# Reading an antibody interface on an HTH iclR-type domain

The target is an HTH iclR-type domain-containing protein from Halobacteria, and the sequence shown may be a single domain of it. The site spans its N-terminal loop, parts of its helices, and the strands near its C-terminus.

Target sequence: MTRSATTTPDVSLPTDLDSARAKLVFLYLAAADGATADDLRDDLAVTKGTVLSITGTLRERGYLERRDGRYELA

Starting antibody Fv: VH: QVQLVQSGAEMKKPGASVKVSCKASGYTFTQFYMHWVRQAPGQGLEWMGWINTKSGDTNYAQKFQDWVTMTRDTSINTAYMELRLRSDDTAVYYCARSSIYVRNSGIKDWGQGTLVTVSS VL: DIQMTQSPSFLSASVGDRVTITCRASQGISNYLAWYQQKPGKAPKLLIYAASRLKRGVPSRFGGSGSGTEFTLTISSLQPEDFATYYCQQDYNGIYTFGPGTKVEIK

Modelled complex:
């Protein structure tokens, strides 16, 4: 039996993520293997300004890298 | 750009120690494990251990437990591997980072390698 | 320690061929399996993590499958730049173990 759920990333949330939205962005990026700001806005149903604020903070703390307009977990 | 830049080649005698450095740039040094992996000429990859660069905790392969010491200096984003050398320790020694937060994400970025030659 | 084996140790294939490399673990390791490519004189390069997830930027002709104890790396149409040695690696128990490698030569 093939268990497609076994291909899921094994993620631990950093303890310094204060907001539910920051945690959600982190988990989203782990599962989706990266995303654009537009992907995050659309799939998480938040404003683009909120996306940019959260990704900026996560990047500043070293949790994200940006490559070709996409965010990936570092 | 993520870069791991290692110190230069070393020539040593058995019984000496070598300390190889790995300077990190382009990412937050303390958010990753730093691994050391060696490869003898013509041979496969051999994992030596990792250091948690935030806490300083180490986890060594059993073969190296009494021979290797891994350290880091967070003020200069540099990891070190010190090995007490035996005649069969000639190899290229790599540093490489892996995510602390995504456990099954593999070893993403590697240094260029440092050749350590041990000759009597 | 968890032991890793690979087969074959060596293969020779033509451009366009489908290449399959197998990796086996001495005990179950779930999906804690990565594949690396290494060319002579260069550091290894991560291709696949979590058994089947392709690292961004790796060509889609590479694929991984398996779980538990048996894993496969497939190159669907071998290219000249795929000359390399391929290693699997497990990290299920916090100890990292590489397989012995599979050397791929182009005929």
């Amino acid at each position: 039996m093939t268990r497609s759920a076994t291909t899921t990333p094994d993620v631990s949330l950093p303890t310094d993520l204060d907001s539910a939205r920051a945690k959600l962005v982190f988990l989203y990026l782990a599962a989706a293997d990266g995303a654009t700001a537009d992907d995050l806005r659309d799939d998480l149903a938040v404003t683009k300004g909120t996306v940019l604020s959260i990704t900026g903070t996560l990047r500043e703390r070293g949790y994200l890298e940006r490559r070709d307009g996409r965010y990936e977990l570092a | 750009q993520v870069q791991l830049v290692q110190s230069g080649a070393e020539m040593k005698k058995p019984g000496a120690s070598v300390k190889v450095s790995c300077k990190a740039s382009g990412y937050t040094f303390t958010q990753f494990y730093m691994h050391w992996v060696r490869q003898a000429p013509g041979q496969g990859l051999e994992w030596m251990g990792w250091i948690n660069t935030k806490s300083g905790d180490t986890n060594y392969a059993q073969k190296f437990q009494d021979w290797v010491t891994m350290t880091r200096d967070t003020s200069i984003n540099t990891a070190y591997m010190e090995l007490r050398l035996r005649s069969d320790d000639t190899a290229v020694y790599y540093c490489a980072r892996s995510s602390i937060y995504v456990r099954n994400s593999g070893i993403k970025d590697w240094g260029q390698g440092t050749l350590v030659t041990v000759s009597s | 320690d968890i032991q890793m084996t690979q087969s074959p140790s060596f293969l020779s294939a033509s451009v366009g061929d489908r290449v399959t490399i197998t990796c086996r673990a001495s005990q179950g390791i779930s999906n804690y399996l990565a594949w690396y490519q290494q060319k002579p004189g260069k550091a290894p390069k991560l291709l696949i993590y979590a058994a089947s997830r392709l690292k961004r930027g790796v060509p889609s002709r590479f694929g991984g499958s398996g779980s538990g104890t048996e894993f496969t790396l497939t190159i669907s149409s071998l290219q000249p730049e795929d000359f390399a040695t391929y290693y699997c690696q497990q990290d299920y128990n916090g100890i990292y173990t590489f397989g012995p490698g599979t050397k791929v030569e182009i005929k």

Residues are numbered sequentially along each chain. Nothing here is measured: all structures and outcomes are computed predictions. Each variant is made from the best design so far and compared with it.

## CDR-H3 and the surrounding loops

Problem: Heavy-chain Tyr101 forms a backbone hydrogen bond with target Ser12 and rests against Pro14, Phe26 and Tyr63. Light-chain Arg56 bonds to the target's Asp33 backbone and pairs with Glu72, close to Arg70. What follows from Tyr101 to Asn with Arg56 to Tyr?

Solution: Predicted binding is essentially unchanged, and neither replacement is kept. Asn101 retains the backbone bond and adds bonds to target Ser12 but leaves Tyr63, while Tyr56 lies against target Arg67, Arg70 and Glu72. The antibody shifts, and heavy-chain Asn104 loses its hydrogen bonds, so gains and losses may cancel.

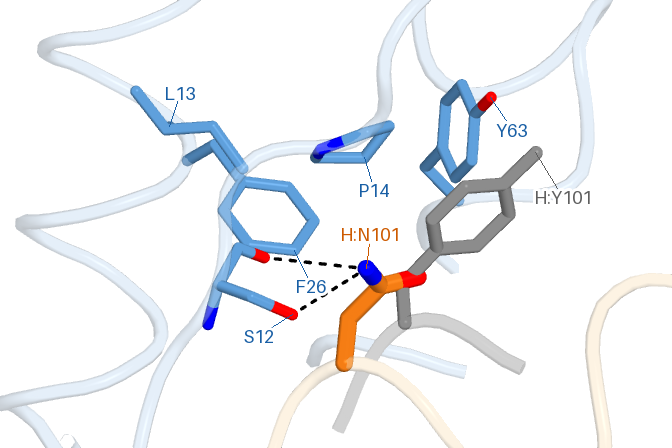
Heavy-chain Tyr101 (gray) to Asn (orange), with target Ser12, Pro14, Phe26 and Tyr63 in blue. Here and below, any dashes link polar atoms that lie close in one sampled model; the text goes by what most predictions agree on, which may be fewer bonds.

Problem: How does heavy-chain Tyr101 to Pro fare at that same backbone link to target Ser12?

Solution: It is predicted to bind worse, with no reliable placement on the target. Proline lacks an amide hydrogen and restricts the backbone, which probably disturbs the pairing.

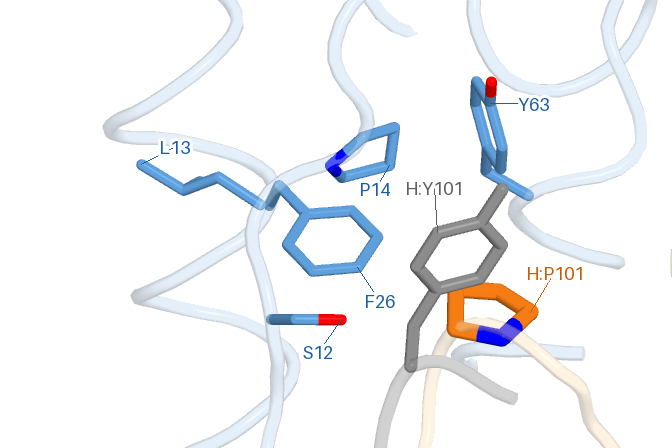
Heavy-chain Tyr101 to Pro, with target Ser12, Pro14, Phe26 and Tyr63.

Problem: Heavy-chain Asn104 bonds to the backbone of target Thr8 and Asp10, and light-chain Arg53 to that of target Ala31. Both touch target Pro9. What about Asn104 to Tyr with Arg53 to Tyr?

Solution: The pair is predicted to diminish binding, and the complex's arrangement becomes uncertain. Bulky rings may be poor substitutes for these hydrogen bond donors, though either could be responsible.

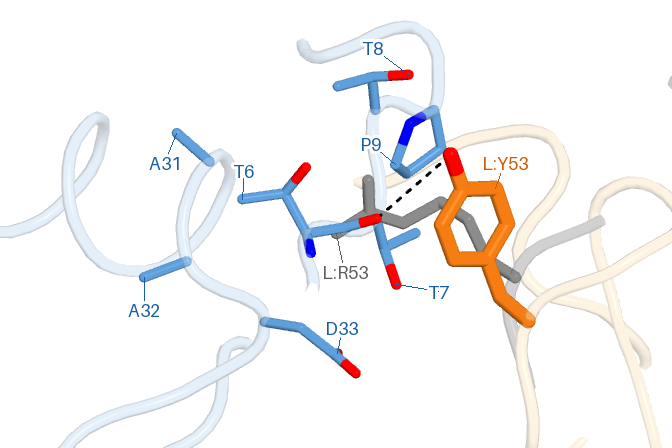
Light-chain Arg53 to Tyr, with target Thr7, Pro9, Ala31 and Asp33.

Problem: Heavy-chain Phe32 rests on target Ala74. What if Phe32 to Trp accompanies heavy-chain Asn104 to Ser, beside target Thr8 through Asp10?

Solution: Predicted binding is reduced, and no dependable structure emerges. Tryptophan may crowd its site, or serine may fall short of the target backbone.

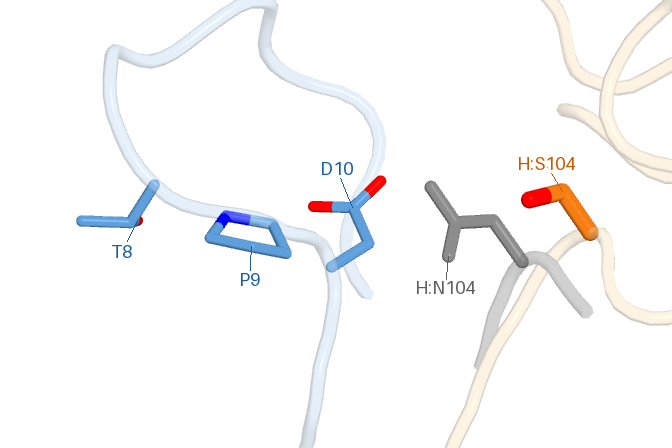
Heavy-chain Asn104 to Ser, with target Thr8, Pro9 and Asp10.

Problem: Heavy-chain Arg103 meets target Asp10 through a backbone bond, packing and a salt bridge. Light-chain Ile95 has no lasting target contact. What do Arg103 to Lys and Ile95 to Arg do?

Solution: Predicted binding stays about level, so neither is adopted. Lys103 keeps the bond and packing without the salt bridge, Arg95 finds no steady partner, and light-chain Arg53 reaches target Thr7. The salt bridge appears dispensable.

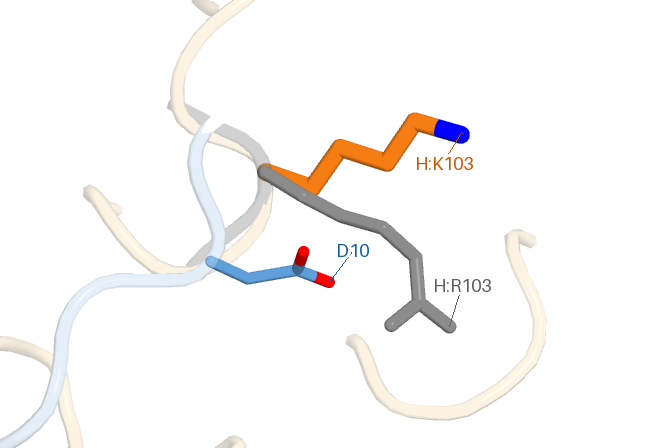
Heavy-chain Arg103 to Lys, with target Asp10.

Problem: And heavy-chain Arg103 to Phe, facing the same target Asp10?

Solution: This replacement is predicted to destabilize the complex, leaving its geometry unresolved. A rigid, nonpolar ring likely suits an acidic neighbor less than a flexible, positive chain does.

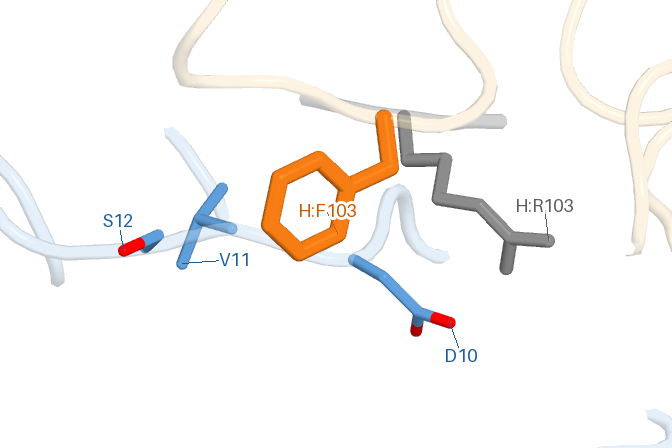
Heavy-chain Arg103 to Phe, with target Asp10, Val11 and Ser12.

## CDR-H1 and the light-chain loops

Problem: Light-chain Ser52 only grazes target Thr7. Does Ser52 to Thr matter?

Solution: Predicted binding hardly moves, and serine stays. Threonine makes no persistent contact, suggesting a peripheral position.

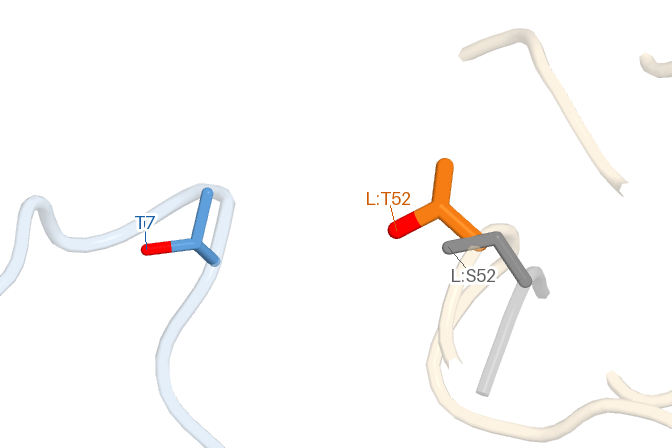
Light-chain Ser52 to Thr, with target Thr7.

Problem: Heavy-chain Gln31 bonds to the backbone of target Arg61 and leans on Tyr63. What comes of shortening it, Gln31 to Asn?

Solution: The variant is predicted to bind far better and becomes the best design so far. Asn31 keeps those contacts and adds a bond to the target's Gly62 backbone, probably because the shorter amide fits this stretch more closely. Elsewhere, light-chain Arg53 bonds to target Ala30 and light-chain Arg56 settles against target Glu72, while heavy-chain Arg97 loses its salt bridge to target Glu65.

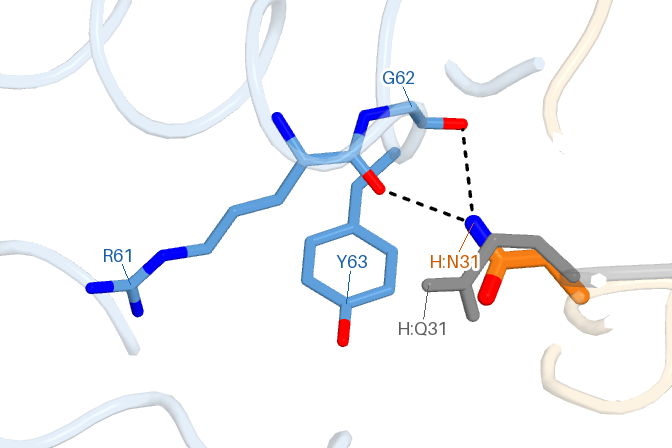
Heavy-chain Gln31 to Asn, with target Arg61, Gly62 and Tyr63.

Problem: Light-chain Ala50 just brushes target Thr7, and heavy-chain Arg103 still pairs with target Asp10. How do Ala50 to Thr and Arg103 to Lys fare together?

Solution: They are predicted to boost binding, and both are carried forward. Thr50 now presses against target Thr7, while Lys103 holds target Asp10 without a salt bridge. Threonine may fill a small gap, but neither replacement is tested alone.

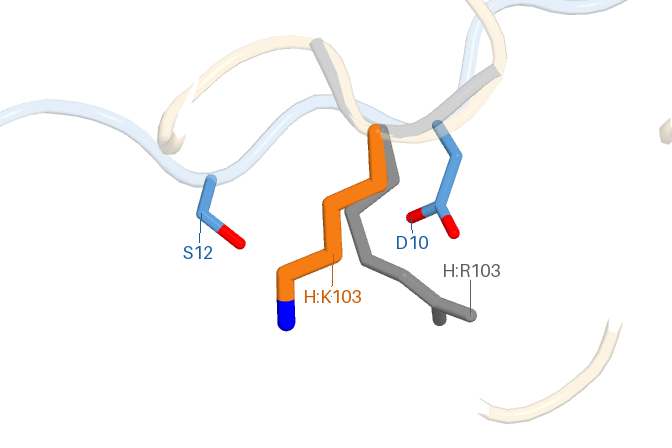
Heavy-chain Arg103 to Lys, with target Asp10 and Ser12.

Problem: Heavy-chain Asn31 bonds to the target backbone at Arg61 and Gly62, as light-chain Arg53 does at Thr7, Ala30 and Ala31. What happens with Asn31 to Arg and Arg53 to Asn?

Solution: Predicted binding is greatly reduced, and the antibody cannot be placed with confidence. Both positions may need a particular reach, though their effects cannot be separated.

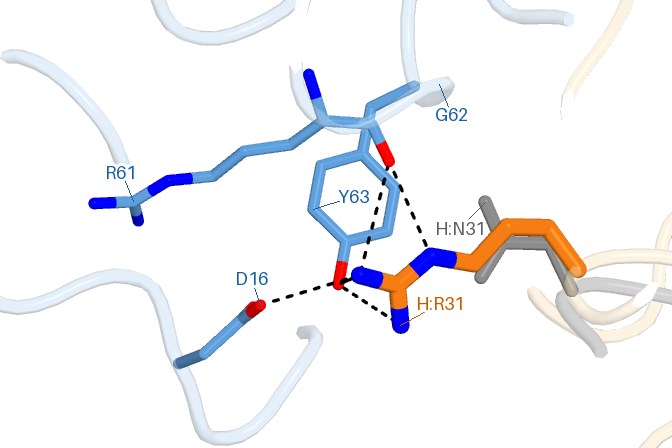
Heavy-chain Asn31 to Arg, with target Asp16, Arg61, Gly62 and Tyr63.

Problem: Light-chain Asp91 makes no consistent contact with the target. What does Asp91 to Asn do?

Solution: It is predicted to stabilize the complex and joins the best design so far. Asn91 has no steady contact either, but light-chain Arg53 gains a salt bridge to target Asp33. Removing a negative charge might help near an acidic target surface; direct contacts do not explain the result.

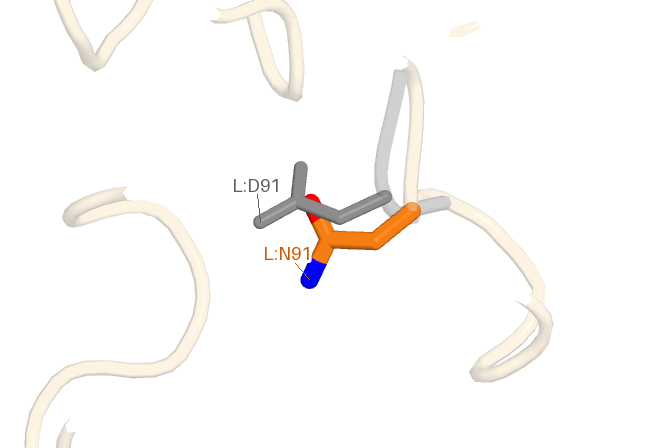
Light-chain Asp91 to Asn, with no target residue close enough to show.

## The aromatic contacts and their neighbors

Problem: Heavy-chain Phe32 lies against the target's terminal Ala74. What is the effect of Phe32 to Leu?

Solution: The variant is predicted to bind much worse. Leucine loses that contact, and light-chain Arg53 and Arg56 lose their salt bridges, although heavy-chain Arg97 regains its own. The ring may help set the orientation of the whole antibody.

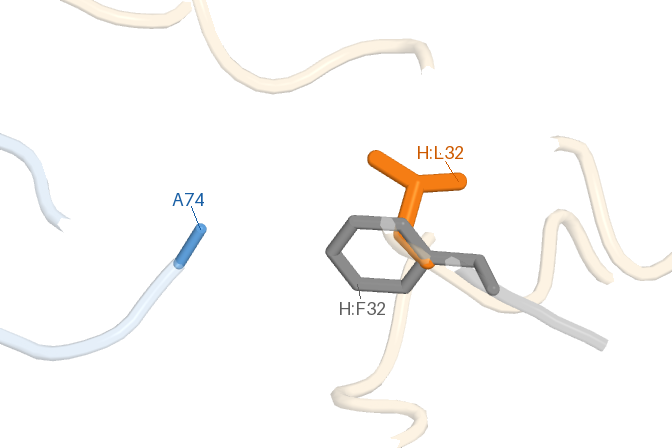
Heavy-chain Phe32 to Leu, with target Ala74.

Problem: Light-chain Asn31 bonds to the backbone of target Thr6 and Thr8, while heavy-chain Tyr101 engages target Ser12, Pro14, Phe26 and Tyr63. What about Asn31 to Leu with Tyr101 to Ile?

Solution: Together they are predicted to diminish binding sharply, and no trustworthy arrangement results. Leucine's side chain cannot form hydrogen bonds and isoleucine lacks a flat ring, so either might contribute.

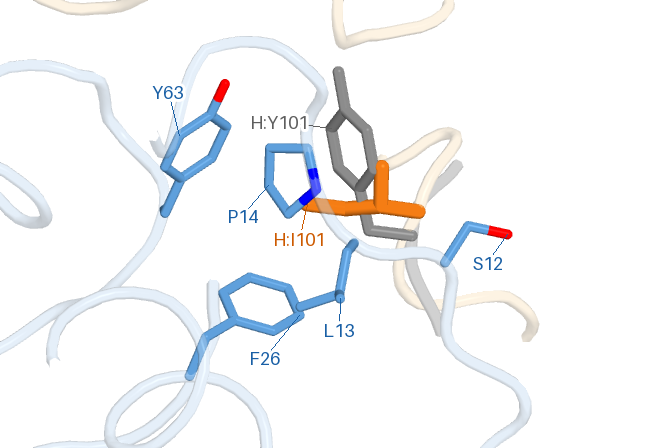
Heavy-chain Tyr101 to Ile, with target Ser12, Pro14, Phe26 and Tyr63.

Problem: Light-chain Arg53 now bonds to the target backbone at Ala30 and Ala32 and pairs with Asp33, near Arg3. What if Arg53 to Ser accompanies heavy-chain Phe32 to Leu, opposite target Ala74?

Solution: Predicted binding is strongly reduced. Ser53 merely skims target Arg3 and Thr7, Leu32 loses touch with the target, and light-chain Arg56 lets go of target Glu72. Leucine alone already brings a large predicted loss, so serine's share is unclear.

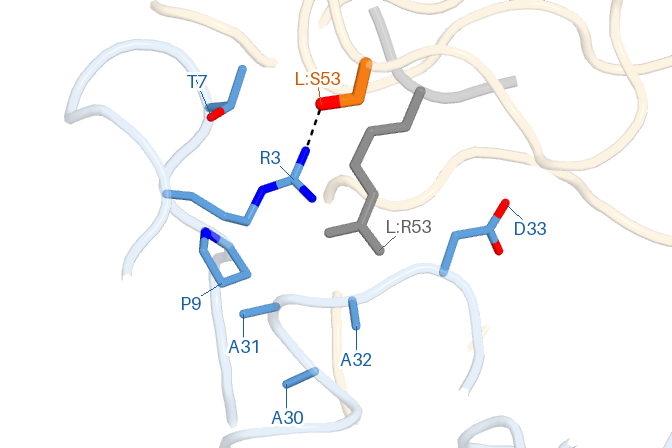
Light-chain Arg53 to Ser, with target Arg3, Thr7, Ala30, Ala32 and Asp33.

Problem: Heavy-chain Ile100 scarcely reaches target Ser12, whereas neighboring Tyr101 bonds to it and covers target Pro14, Phe26 and Tyr63. How do Ile100 to Thr and Tyr101 to Ile fare?

Solution: They are predicted to destabilize the complex severely. Thr100 makes no steady contact, and Ile101 keeps target Phe26 and Tyr63 but loses Ser12 and Pro14. The tolerated Asn101 variant retains those last contacts, which suggests that they matter, though neither replacement here is isolated.

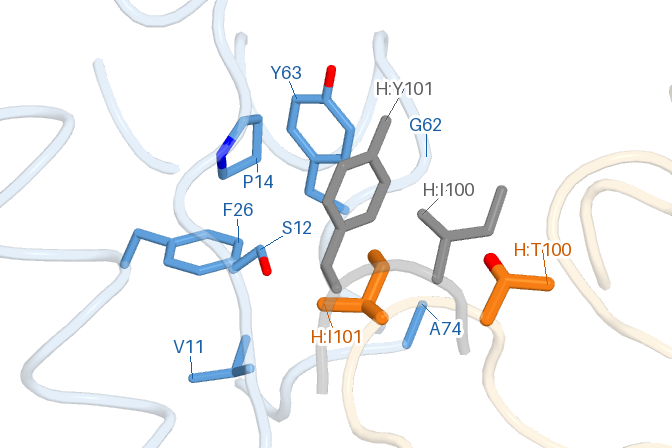
Heavy-chain Ile100 to Thr and Tyr101 to Ile, with target Ser12, Pro14, Phe26 and Tyr63.

Problem: What does heavy-chain Phe32 to Met do, offering target Ala74 a flexible chain in place of the ring it touches?

Solution: This variant is predicted to bind far worse. Methionine still touches Ala74, yet light-chain Arg53 loses its salt bridge and light-chain Arg56 its packing against target Glu72. As with leucine, the ring's shape seems to matter beyond simple hydrophobicity.

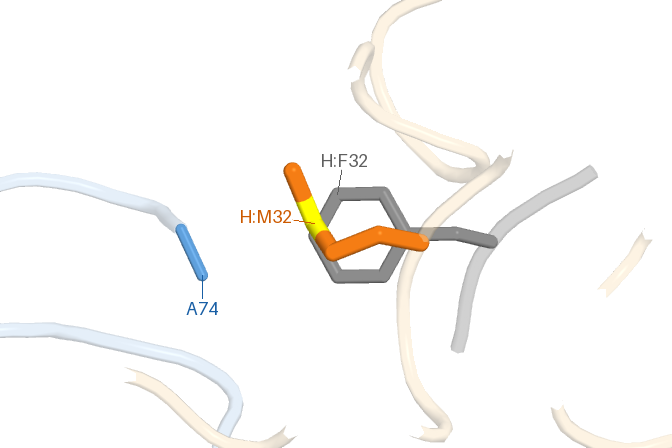
Heavy-chain Phe32 to Met, with target Ala74.

Problem: Heavy-chain Thr28 lightly touches target Arg61 and Gly62. What follows from Thr28 to Glu?

Solution: Predicted binding is about the same, and threonine remains. Glutamate stays at the margin and forms no salt bridge with target Arg61, perhaps remaining surrounded by water.

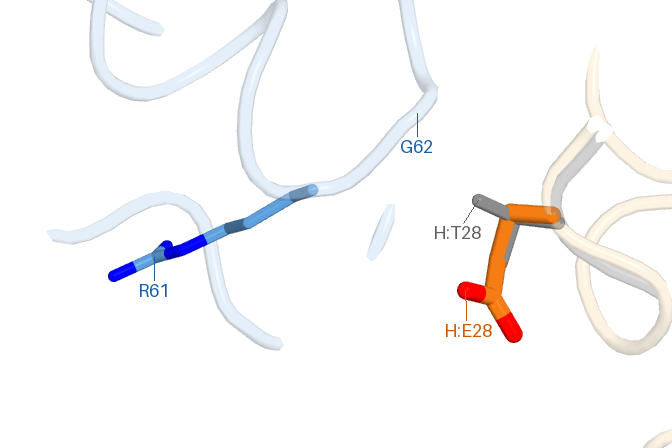
Heavy-chain Thr28 to Glu, with target Arg61 and Gly62.

Problem: Heavy-chain Val102 sits loosely among target Pro9, Asp10, Val11, Ala30 and Leu73, while light-chain Arg53 holds target Ala30, Ala32 and Asp33. What about Val102 to Ile with Arg53 to Asn?

Solution: The pair is predicted to diminish binding. Ile102 nestles against target Val11 and Leu73, but Asn53 only grazes target Thr7. The lost polar contacts plausibly outweigh the added packing, although isoleucine's own effect is unknown.

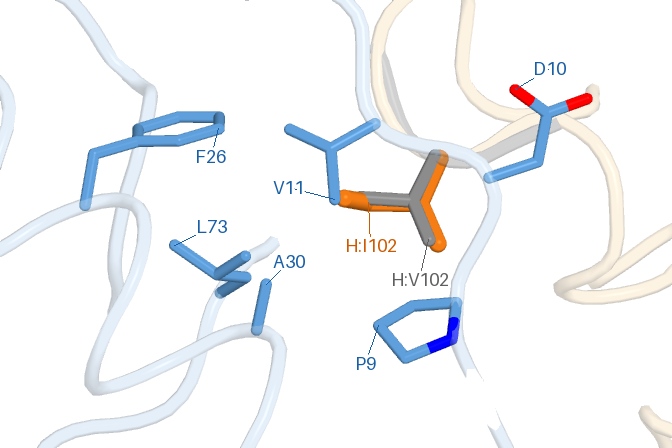
Heavy-chain Val102 to Ile, with target Pro9, Val11, Ala30 and Leu73.

## The whole interface

The best design overall combines heavy-chain Gln31 to Asn and Arg103 to Lys with light-chain Ala50 to Thr and Asp91 to Asn. It is predicted to bind far better than the start, with a confidently modelled interface.

Final design: VH: QVQLVQSGAEMKKPGASVKVSCKASGYTFTNFYMHWVRQAPGQGLEWMGWINTKSGDTNYAQKFQDWVTMTRDTSINTAYMELRLRSDDTAVYYCARSSIYVKNSGIKDWGQGTLVTVSS VL: DIQMTQSPSFLSASVGDRVTITCRASQGISNYLAWYQQKPGKAPKLLIYTASRLKRGVPSRFGGSGSGTEFTLTISSLQPEDFATYYCQQNYNGIYTFGPGTKVEIK

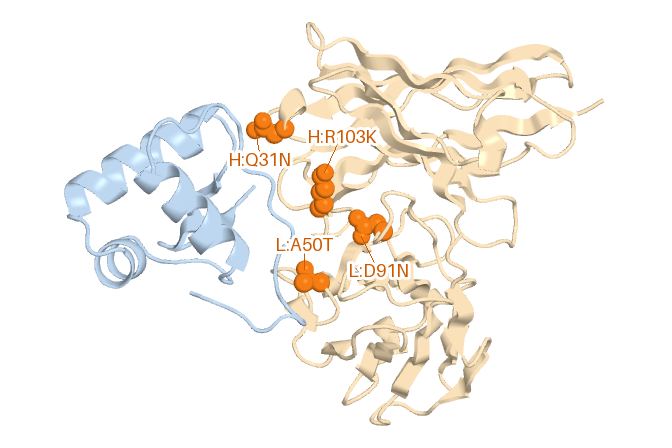
The final complex, with the target pale blue, the antibody pale orange and the replaced side chains as orange spheres.

The predictions favor a binder that hydrogen-bonds to this target's exposed backbone. The clearest case is heavy-chain Asn31, a short amide facing target Arg61 and Gly62. Heavy-chain Tyr101, Lys103 and Asn104, together with light-chain Asn31, follow the target's backbone from Thr6 to Ser12.

They also favor phenylalanine at heavy-chain 32 against target Ala74, a flexible positive residue at heavy-chain 103 beside target Asp10, and a neutral amide over an acid at light-chain 91. Paired replacements give more tentative support to threonine at light-chain 50 against target Thr7, and to arginine at light-chain 53 reaching target Asp33.

On the heavy chain, the predictions argue against leucine or methionine at 32, proline at 101 and phenylalanine at 103. Isoleucine at heavy-chain 101 and replacements of heavy-chain Asn104, light-chain Asn31 or light-chain Arg53 also call for caution, since every combination containing one is predicted to bind worse.